# Reading a thioesterase surface, one change at a time

The target is the acyl-coenzyme A thioesterase PaaI, or possibly one domain of it. Here it is shown as a single chain, and the binder is a 73-residue minibinder that meets it with two helices.

The target sequence: MMHAARLNADELANACARVMWDDDQASQRLGMTLDQIAPGTATISMAITPEMTNGHGTCHGGYIFTLADSAFAFACNSYNQRAVAQHCSVTYIAPAFEGDRLTAMASEISRRGRGGIYDIRITNQRGEHVAEFRGHSRTVKGTHLPQPDGES

The starting binder: SSSSGLSSSEQEAIERALRVLHKINRKVMKRVYAAERKVKAGIDVKKNKRLIAKLQKISDKLNDLQYALMDLQ

Structure prediction before any mutation:
């Protein structure tokens, strides 16, 4: 088991993501792929399947929200301090259709004290902007990796 | 960006076109899923991966047309 104190920032972010991903049934059952992780950033993608669409082939917004929420969760948990969503908002800009592949790119806007603010941009395989999501995180007690220096 | 000023008959024609494009894309994607199952089973893997890529490009164009038509509304 690696200790957090022995990892640089990139190694730490990826190690936290691996721990989280192992038990992330929601993301895995929806066919999400964890494409890239770095400190305060995450890129996750998902194919739009017929089960996600209405009778006209347009993706229900809840699946788009879930993709953004997953990217948000991985980004805000990349520092080995457990963090949870406190407030989330989404603006849907364009439809997504069966056969599209959506990519959520989470970027940290601010991290101060227990709070974090993240923007998640969702684009399709053509580069079109499908949605914008803003997440407000709050750290809670606990870590993803063991810490020998008194951190819980 | 969306267009304003479409007549009700023009809007109805767009809706019919969207339904046709959806049905065609559904058939294309069914072929993608069938080819994906063959790849997973180890059957003609190279051939089926190429077919998937080709069919996905067709789906992309169909969805681009759907996007463009919806943007007119």
């Amino acid at each position: 088991m690696m200790h957090a104190a022995r990892l640089n920032a990139d190694e730490l972010a990826n190690a936290c993501a691996r721990v989280m991903w192992d038990d992330d049934q929601a993301s895995q059952r929806l066919g999400m792929t964890l494409d890239q992780i770095a400190p305060g950033t995450a890129t996750i993608s998902m194919a739009i399947t017929p089960e996600m669409t209405n009778g006209h082939g347009t993706c229900h917004g809840g699946y788009i929200f879930t993709l953004a929420d997953s990217a948000f969760a991985f980004a805000c948990n990349s520092y080995n301090q457990r963090a949870v969503a406190q407030h989330c908002s989404v603006t849907y800009i364009a439809p997504a259709f069966e056969g599209d592949r959506l990519t959520a790119m989470a970027s940290e806007i601010s991290r101060r004290g227990r709070g974090g603010i993240y923007d998640i941009r969702i684009t399709n395989q053509r580069g079109e902007h499908v949605a914008e999501f803003r997440g407000h995180s709050r750290t809670v007690k606990g870590t993803h990796l063991p810490q020998p220096d008194g951190e819980s | 960006s969306s267009s304003s000023g479409l007549s009700s008959s023009e809007q109805e024609a767009i809706e019919r076109a969207l339904r046709v494009l959806h049905k065609i894309n559904r058939k294309v994607m069914k072929r993608v899923y069938a080819a994906e199952r063959k790849v997973k089973a180890g059957i003609d893997v190279k051939k089926n991966k190429r077919l998937i890529a080709k069919l996905q490009k067709i789906s992309d164009k169909l969805n681009d047309l759907q996007y463009a038509l919806m943007d007119l509304q």

The site is a patchwork. On the target, a loop from Asn54 to Thr58 is rich in glycine and offers exposed backbone. Next to it lies the stretch from Pro95 to Asp100, which has greasy Pro95 and Phe97 and acidic Glu98 and Asp100. Pro50 sits close by, and Gln125, Arg126 and Glu128 add a charged edge.

In the starting design, helix 1 of the binder uses His22, Asn25, Arg26, Met29 and Tyr33 to cover the glycine loop, Pro50 and Glu98. Helix 2 uses Asp60, Asn63, Asp64, Gln66, Tyr67 and Met70 to cover Phe97, Pro95 and the charged edge.

Every structure and every binding outcome below is computed, and none has been measured. Each mutant is compared with the reference, meaning the best design so far.

## 1. Asp60Glu + Tyr67His

Both changes are on the binder's helix 2. Asp60 hydrogen-bonds to the target's Gln125 and forms a salt bridge with Arg126, while Tyr67 rests against Ala94, Pro95 and Glu128. After Asp60Glu + Tyr67His, how well does this binder bind?

Probably less well than before, according to the prediction, so the reference stays. The model finds no placement it trusts for either new side chain. Glutamate keeps the charge of aspartate but is longer, so it may not fit the same spot. The pair can't tell us which change matters more.

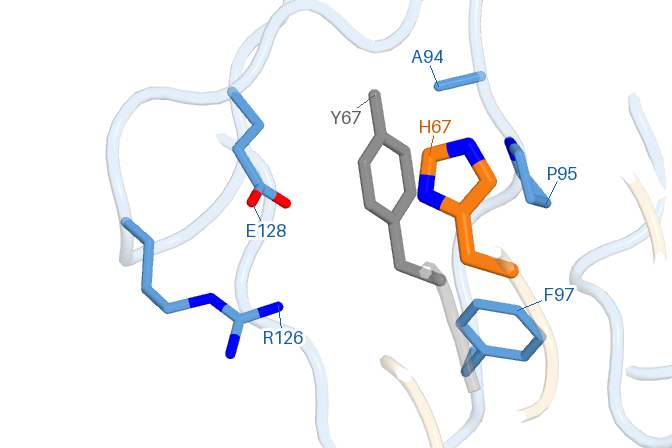
Close-up of Tyr67His, with the old side chain in gray, the new one in orange and target residues including Pro95, Arg126 and Glu128 in blue. Dashes in these pictures mark polar contacts in a single prediction; the text counts only contacts that most of the models share.

## 2. Asn63Leu + Tyr67Lys

Asn63, in the middle of helix 2, is busy: it lies against the target's Phe97 and hydrogen-bonds to both the backbone of Glu98 and Asp100. Tyr67 has the same contacts as before. Does Asn63Leu + Tyr67Lys compromise binding relative to the reference?

Yes, the mutant is predicted to bind less well, and the reference is unchanged. Again the model gives no reliable position for the new side chains. Leucine can't hydrogen-bond through its side chain, which probably hurts beside Glu98 and Asp100, though the lysine may contribute too.

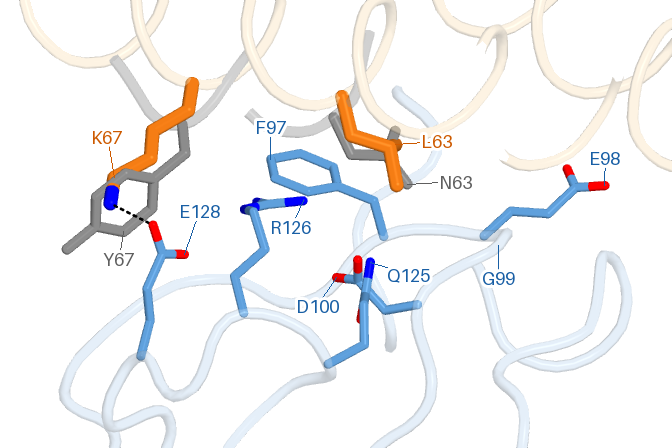
Close-up of Asn63Leu + Tyr67Lys near the target's Phe97, Glu98, Asp100 and Glu128.

## 3. Gln56Pro + Asn63Leu

Here the leucine at 63 returns with a different partner. Gln56, earlier in helix 2, makes only slight contact with the target's Gly99, while Asn63 still has its hydrogen bonds to Glu98 and Asp100. Is the Gln56Pro + Asn63Leu mutant worse at binding than the reference?

Yes, worse, by the model's estimate, and the reference holds. Neither new residue gets a dependable pose. The loss of asparagine's hydrogen bonds is a plausible cause, but proline is a poor fit inside a helix, so the blame can't be assigned.

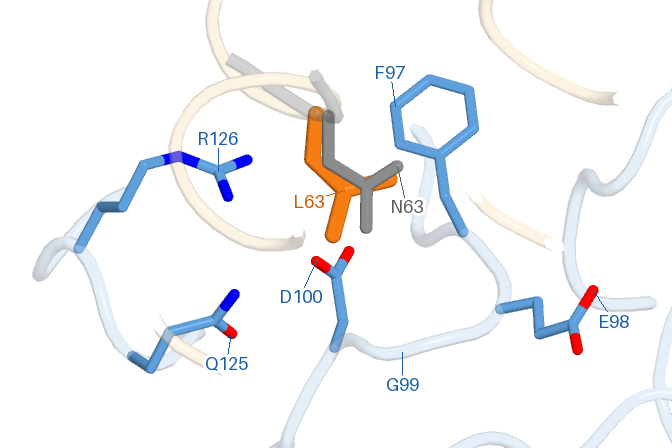
Close-up of Asn63Leu, laid onto the earlier design's pose, near the target's Phe97, Glu98 and Asp100.

## 4. His22Leu

This change stands alone. His22, on helix 1, lies over the target's His56 and Gly57 and hydrogen-bonds to the backbone of Gly55 and His56. Does His22Leu make the binder–target association less stable?

Yes, the association is predicted to become less stable, and His22 remains in the reference. The model can't place the leucine with confidence. Leucine has neither a polar side-chain group for the exposed backbone nor an aromatic ring to lay over the loop, which may be why it falls short.

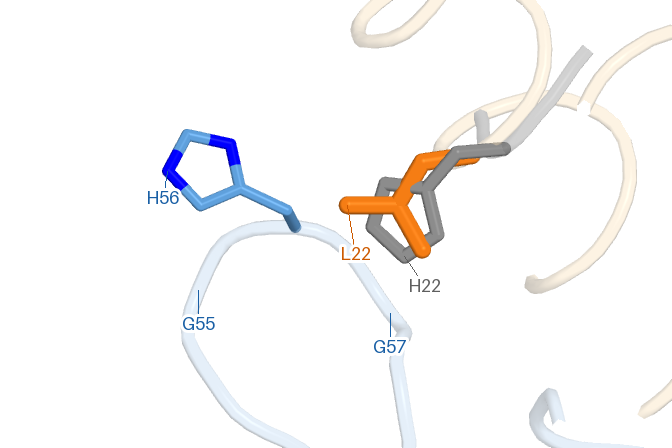
Close-up of His22Leu at the target's Gly55, His56 and Gly57.

## 5. Tyr33Gln

Further along helix 1, Tyr33 rests on the target's Pro50 and hydrogen-bonds to Glu98. Does Tyr33Gln make this binder stickier to the target?

No, it is predicted to be less sticky, so the tyrosine stays in the reference. The glutamine has no trustworthy pose. It could still hydrogen-bond in principle, but it lacks the aromatic ring that covers Pro50, and that is the likelier loss.

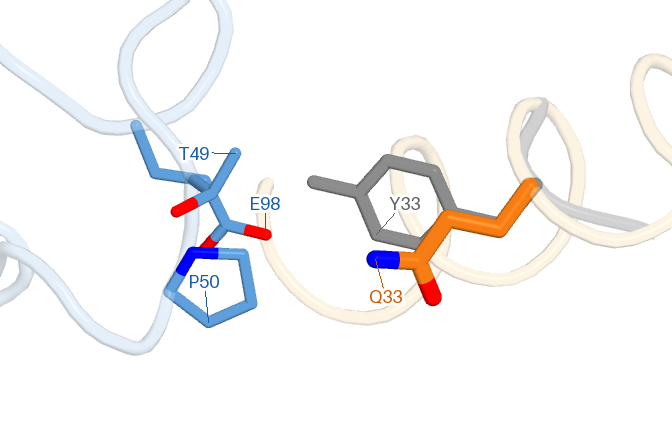
Close-up of Tyr33Gln, laid onto the earlier design's pose, near the target's Thr49, Pro50 and Glu98.

## 6. Asp64Leu

Asp64, on helix 2, is in a mixed position. It forms a salt bridge with the target's Arg126, yet its negative charge also sits close to the target's Glu128. After Asp64Leu, how well does this binder bind?

Probably better than before, the model suggests, and this mutant becomes the new reference. Leu64 still lies against Arg126, without the salt bridge, and the backbone of the binder's Asp60 gains a hydrogen bond to Arg126. Removing a negative charge from beside Glu128 may outweigh the lost salt bridge.

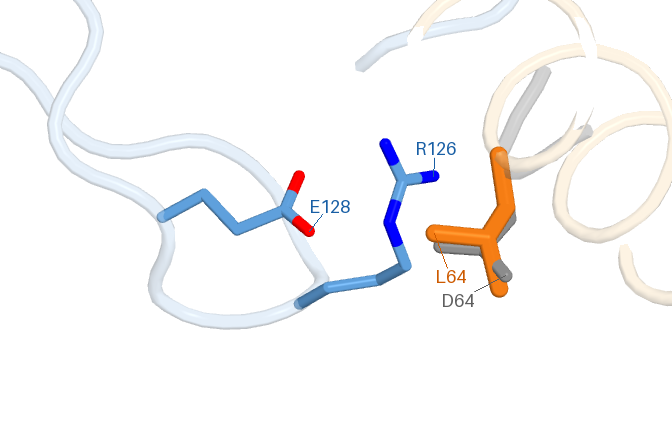
Close-up of Asp64Leu beside the target's Arg126 and Glu128.

## 7. Asn25Lys + Arg26Pro

These neighbors on helix 1 both serve the target's Glu98. Asn25 hydrogen-bonds to its backbone, and Arg26 forms a salt bridge with its side chain while also resting on Pro50. Does Asn25Lys + Arg26Pro compromise binding relative to the reference?

Yes, it is predicted to compromise it, and the reference stays put. Lys25 just grazes Phe97, Pro26 has no lasting contact with the target, and the binder's His22 loses its packing against Gly57. The missing positive charge opposite Glu98 is a reasonable suspect, but the two changes aren't separated here.

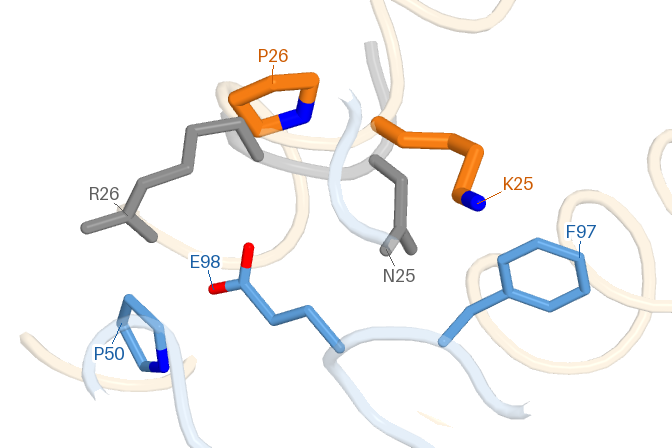
Close-up of Asn25Lys + Arg26Pro near the target's Pro50, Phe97 and Glu98.

## 8. Gln66Arg

Gln66, on helix 2, lies against the target's Phe97 and does little else. Is the Gln66Arg mutant worse at binding than the reference?

No, it's predicted to be better, and it is carried forward as the new reference. Arg66 keeps the contact with Phe97 and adds a hydrogen bond to the backbone of His56. The longer, polar side chain probably helps by reaching the exposed loop backbone without giving up the greasy contact.

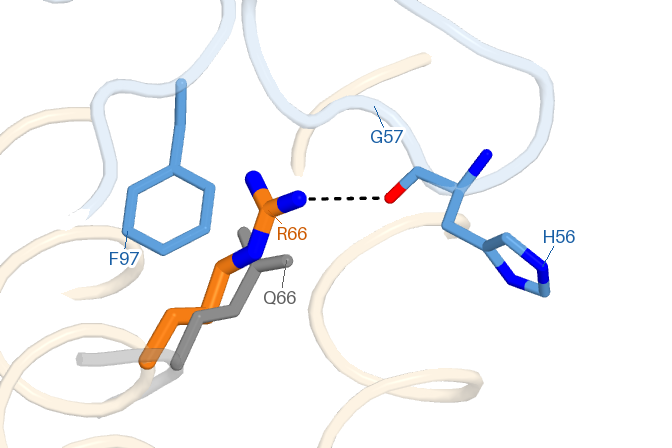
Close-up of Gln66Arg between the target's Phe97 and the loop residues His56 and Gly57.

## 9. Arg26Ile

This change tests position 26 on its own. In the reference, Arg26 covers the target's Pro50 and Glu98 and forms a salt bridge with Glu98. Does Arg26Ile make the binder–target association less stable?

Yes, the association is predicted to be far less stable, so Arg26 stays. Ile26 still touches both Pro50 and Glu98, and the binder's His22 and Asn25 pick up hydrogen bonds to Glu98. Tyr33, however, loses its own. The simplest inference is that Glu98 needs a positive partner, which isoleucine can't be.

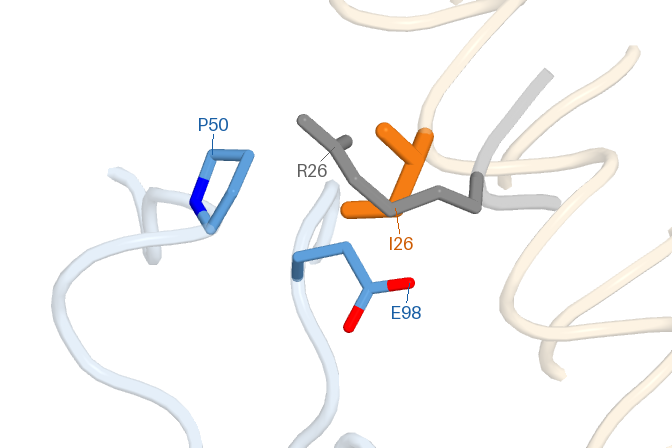
Close-up of Arg26Ile beside the target's Pro50 and Glu98.

## 10. Asp60Tyr + Tyr67Arg

Both positions on helix 2 have been changed before. Asp60 now bonds to the target's Gln125 and Arg126 through its side chain and to Arg126 through its backbone as well, while Tyr67 lies against Ala94 and Glu128. Does Asp60Tyr + Tyr67Arg make this binder stickier to the target?

No, the prediction is for a much less sticky binder, and the reference is kept. Arg67 does form a salt bridge with Glu128. Tyr60 lies against Gln125 and Arg126 but has no charge to pair with Arg126, which may be the costlier side of the trade.

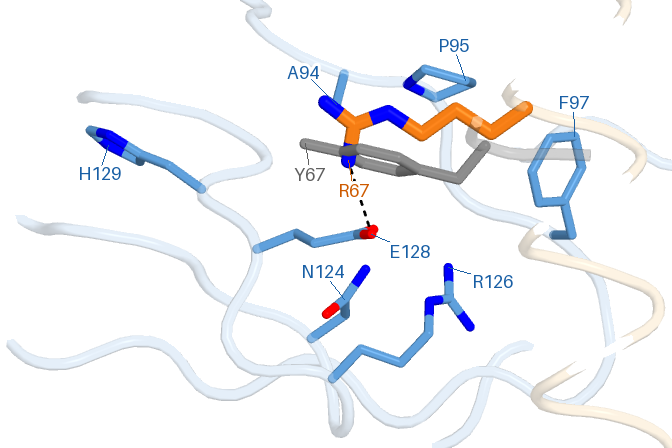
Close-up of Tyr67Arg near the target's Pro95, Arg126 and Glu128.

## 11. Asn25Asp + Arg66Tyr

One change falls on each helix. Asn25 hydrogen-bonds to the backbone of the target's Glu98, and Arg66 spans Phe97 and the backbone of His56. After Asn25Asp + Arg66Tyr, how well does this binder bind?

Probably much less well than before, on the model's reading, so neither change is kept. Neither side chain settles into a believable position. Asp25 would put a negative charge near acidic Glu98, a likely source of trouble, but the loss of Arg66 could matter just as much.

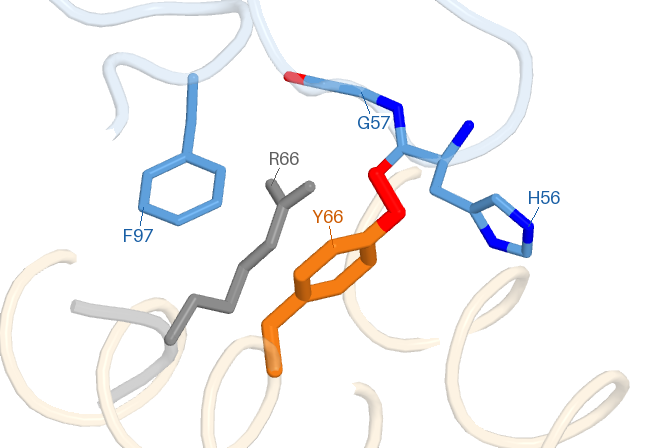
Close-up of Arg66Tyr near the target's His56, Gly57 and Phe97.

## 12. His22Trp + Met70Tyr

Two aromatic residues come in together. His22 covers the target's His56 and Gly57 and hydrogen-bonds to the backbone of His56; Met70, near the end of helix 2, lies against Pro95 and Phe97. Does His22Trp + Met70Tyr compromise binding relative to the reference?

No, it's a predicted improvement, and the double mutant becomes the reference. Trp22 gives up the hydrogen bond but spreads over Gly55, His56 and Gly57. Tyr70 keeps its old contacts and adds Thr58, while the binder's Arg66 shifts its hydrogen bond to the backbone of Gly57. Broader aromatic contact is a fair explanation, though the share of each change is unknown.

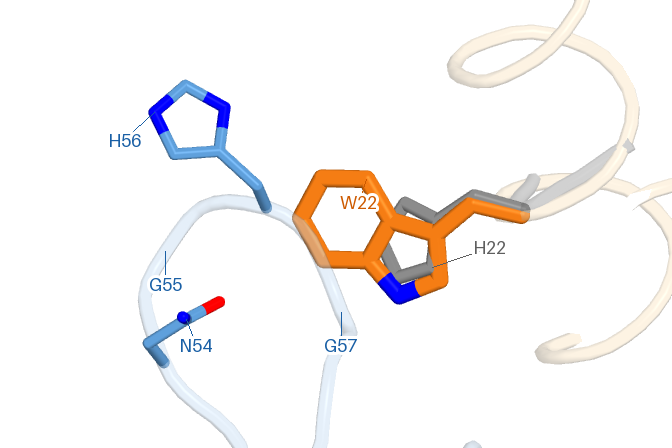
Close-up of His22Trp over the target loop from Asn54 to Gly57.

## 13. Asn25Arg + Asn63Ile

Two asparagines are replaced, one per helix. Both hydrogen-bond to the backbone of the target's Glu98, and Asn63 also bonds to Asp100 and rests on Phe97. Is the Asn25Arg + Asn63Ile mutant worse at binding than the reference?

Yes, far worse by prediction, and both asparagines remain in the reference. The model can't position either replacement convincingly. Isoleucine has no side-chain group to hydrogen-bond with Glu98 or Asp100, which probably accounts for part of the damage; the arginine's part is unclear.

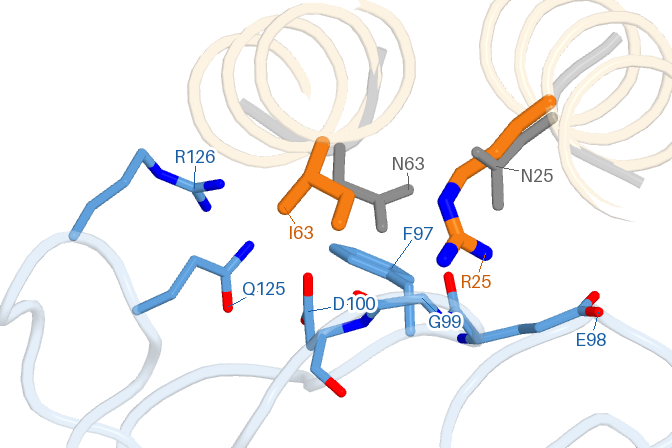
Close-up of Asn25Arg + Asn63Ile, laid onto the earlier design's pose, near the target's Phe97, Glu98 and Asp100.

## 14. Asn63Tyr

Now position 63 changes alone. Asn63 still has its contact with the target's Phe97 and its hydrogen bonds to Glu98's backbone and Asp100. Does Asn63Tyr make the binder–target association less stable?

Yes, the association is predicted to be much less stable, and Asn63 stays. No secure pose emerges for the tyrosine. It can hydrogen-bond, unlike leucine or isoleucine, but it is far bulkier than asparagine and may simply not fit.

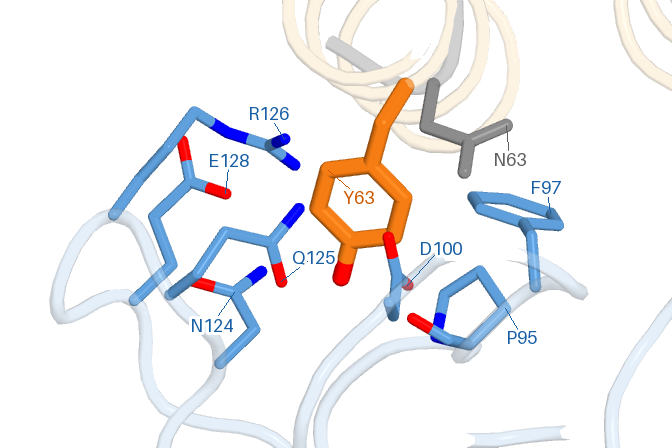
Close-up of Asn63Tyr, laid onto the earlier design's pose, near the target's Phe97, Asp100 and Arg126.

## 15. Trp22Arg

Trp22, on helix 1, covers the target's Gly55, His56 and Gly57. Does Trp22Arg make this binder stickier to the target?

No, it's predicted to be about equally sticky, and the reference keeps its tryptophan. Arg22 loses the broad packing but hydrogen-bonds to the backbone of Gly55. One kind of contact may roughly pay for the other.

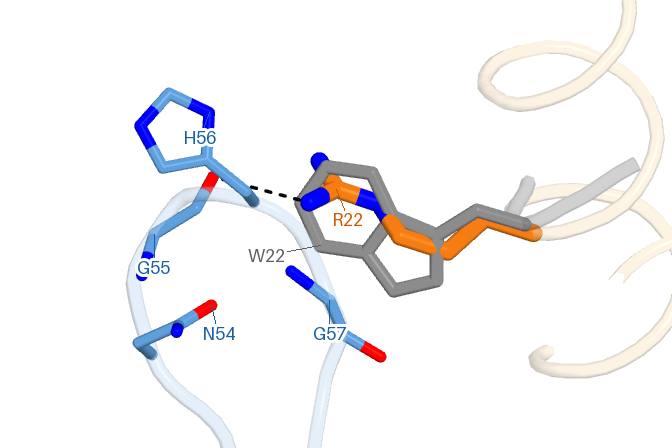
Close-up of Trp22Arg at the target's Gly55, His56 and Gly57.

## 16. Tyr67Ser + Ala68Lys

On helix 2, Tyr67 lies against the target's Ala94 and Glu128, while its neighbor Ala68 has no steady contact with the target. After Tyr67Ser + Ala68Lys, how well does this binder bind?

Probably better than before, the model predicts, and this double mutant becomes the reference. Ser67 makes only light contact with Phe97, Arg126 and Glu128, and Lys68 has no steady contact at all. These contacts don't explain the gain, and the two changes aren't separated.

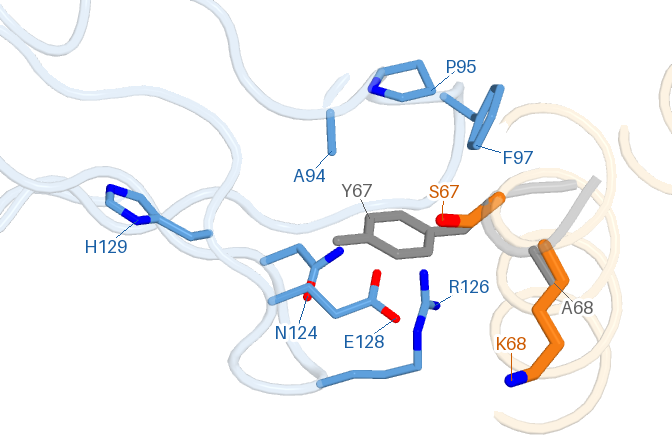
Close-up of Tyr67Ser + Ala68Lys near the target's Ala94, Phe97, Arg126 and Glu128.

## 17. Ser9Glu + Lys61Ala

Ser9 on helix 1 and Lys61 on helix 2 both lack steady contact with the target. Does Ser9Glu + Lys61Ala compromise binding relative to the reference?

No, it is predicted to match it, and the reference stays as it was. Glu9 and Ala61 don't settle against the target either, so a change in charge at these places seems to matter little to the interface.

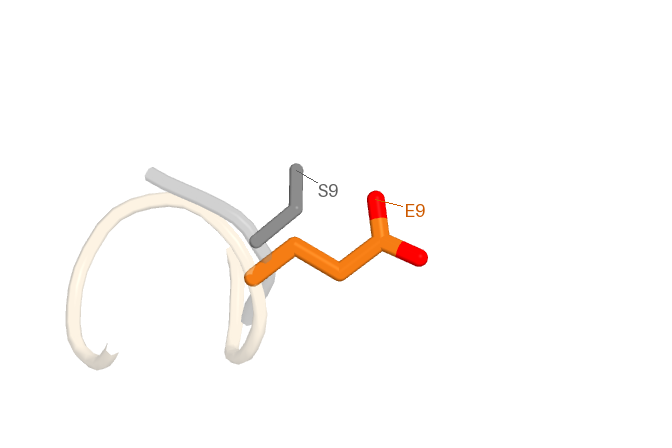
Close-up of Ser9Glu, where no target residue is close enough to be drawn.

## 18. Leu64Asp + Ser67Arg

Leu64 rests on the target's Arg126, and Ser67 lightly touches Phe97, Arg126 and Glu128. Is the Leu64Asp + Ser67Arg mutant worse at binding than the reference?

No, the two are predicted to be comparable, so the reference is retained. Asp64 forms a salt bridge with Arg126 but again sits near Glu128, while Arg67 lies against Pro95 and forms a salt bridge with Glu128. The arginine's positive charge may offset the aspartate's awkward one.

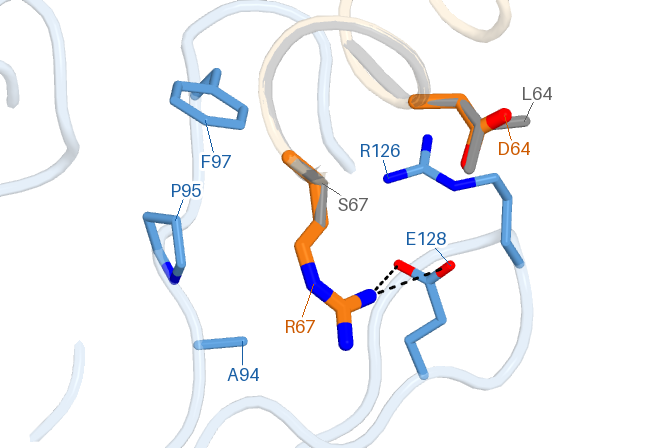
Close-up of Leu64Asp + Ser67Arg near the target's Pro95, Arg126 and Glu128.

## The design that comes out ahead

The best design is the Tyr67Ser + Ala68Lys mutant, which also carries Asp64Leu, Gln66Arg, His22Trp and Met70Tyr. It is predicted to bind far better than the starting design, and the model is confident of its interface.

The final binder: SSSSGLSSSEQEAIERALRVLWKINRKVMKRVYAAERKVKAGIDVKKNKRLIAKLQKISDKLNLLRSKLYDLQ

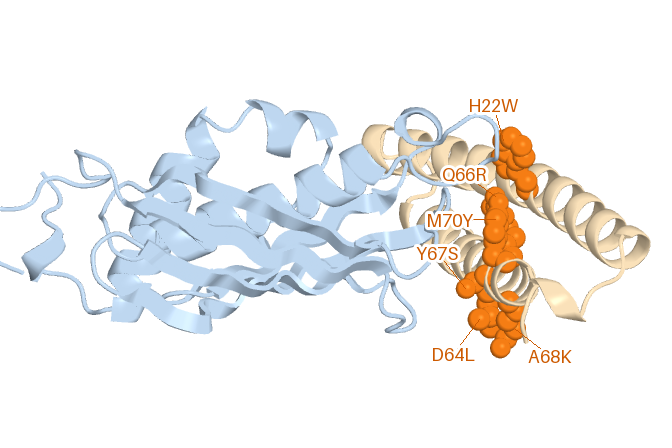
The whole final complex, with the target in pale blue, the binder in pale orange and the side chains that differ from the start as orange spheres.

## What this target wants from a binder

The predictions favor a binder that answers Glu98 on the target with care. Position 26 wants a positive charge: isoleucine alone is predicted to be far worse, even though it keeps touching the same residues. Position 33 favors tyrosine, which covers Pro50 and bonds to Glu98. Position 63 wants asparagine, small and able to hydrogen-bond; leucine, isoleucine and tyrosine all do worse there, though only tyrosine is tested alone. Asparagine also looks best at 25 and aspartate at 60, but their replacements always came with other changes.

Over the glycine-rich loop, position 22 accepts tryptophan or arginine about equally, while leucine does worse than the original histidine. Arginine at 66 is favored for touching Phe97 and reaching the loop backbone together. Tyrosine at 70 suits Pro95, Phe97 and Thr58, although it was only tried alongside Trp22.

Near Arg126 and Glu128, charge needs balancing. Leucine at 64 beats a lone aspartate, yet aspartate holds level when arginine joins it at 67. Serine at 67 arrives with a gain that its contacts don't explain.

What to avoid, then, is a greasy side chain where the target offers hydrogen bonds or charge, a bulky one at position 63, and an unbalanced negative charge beside Glu128.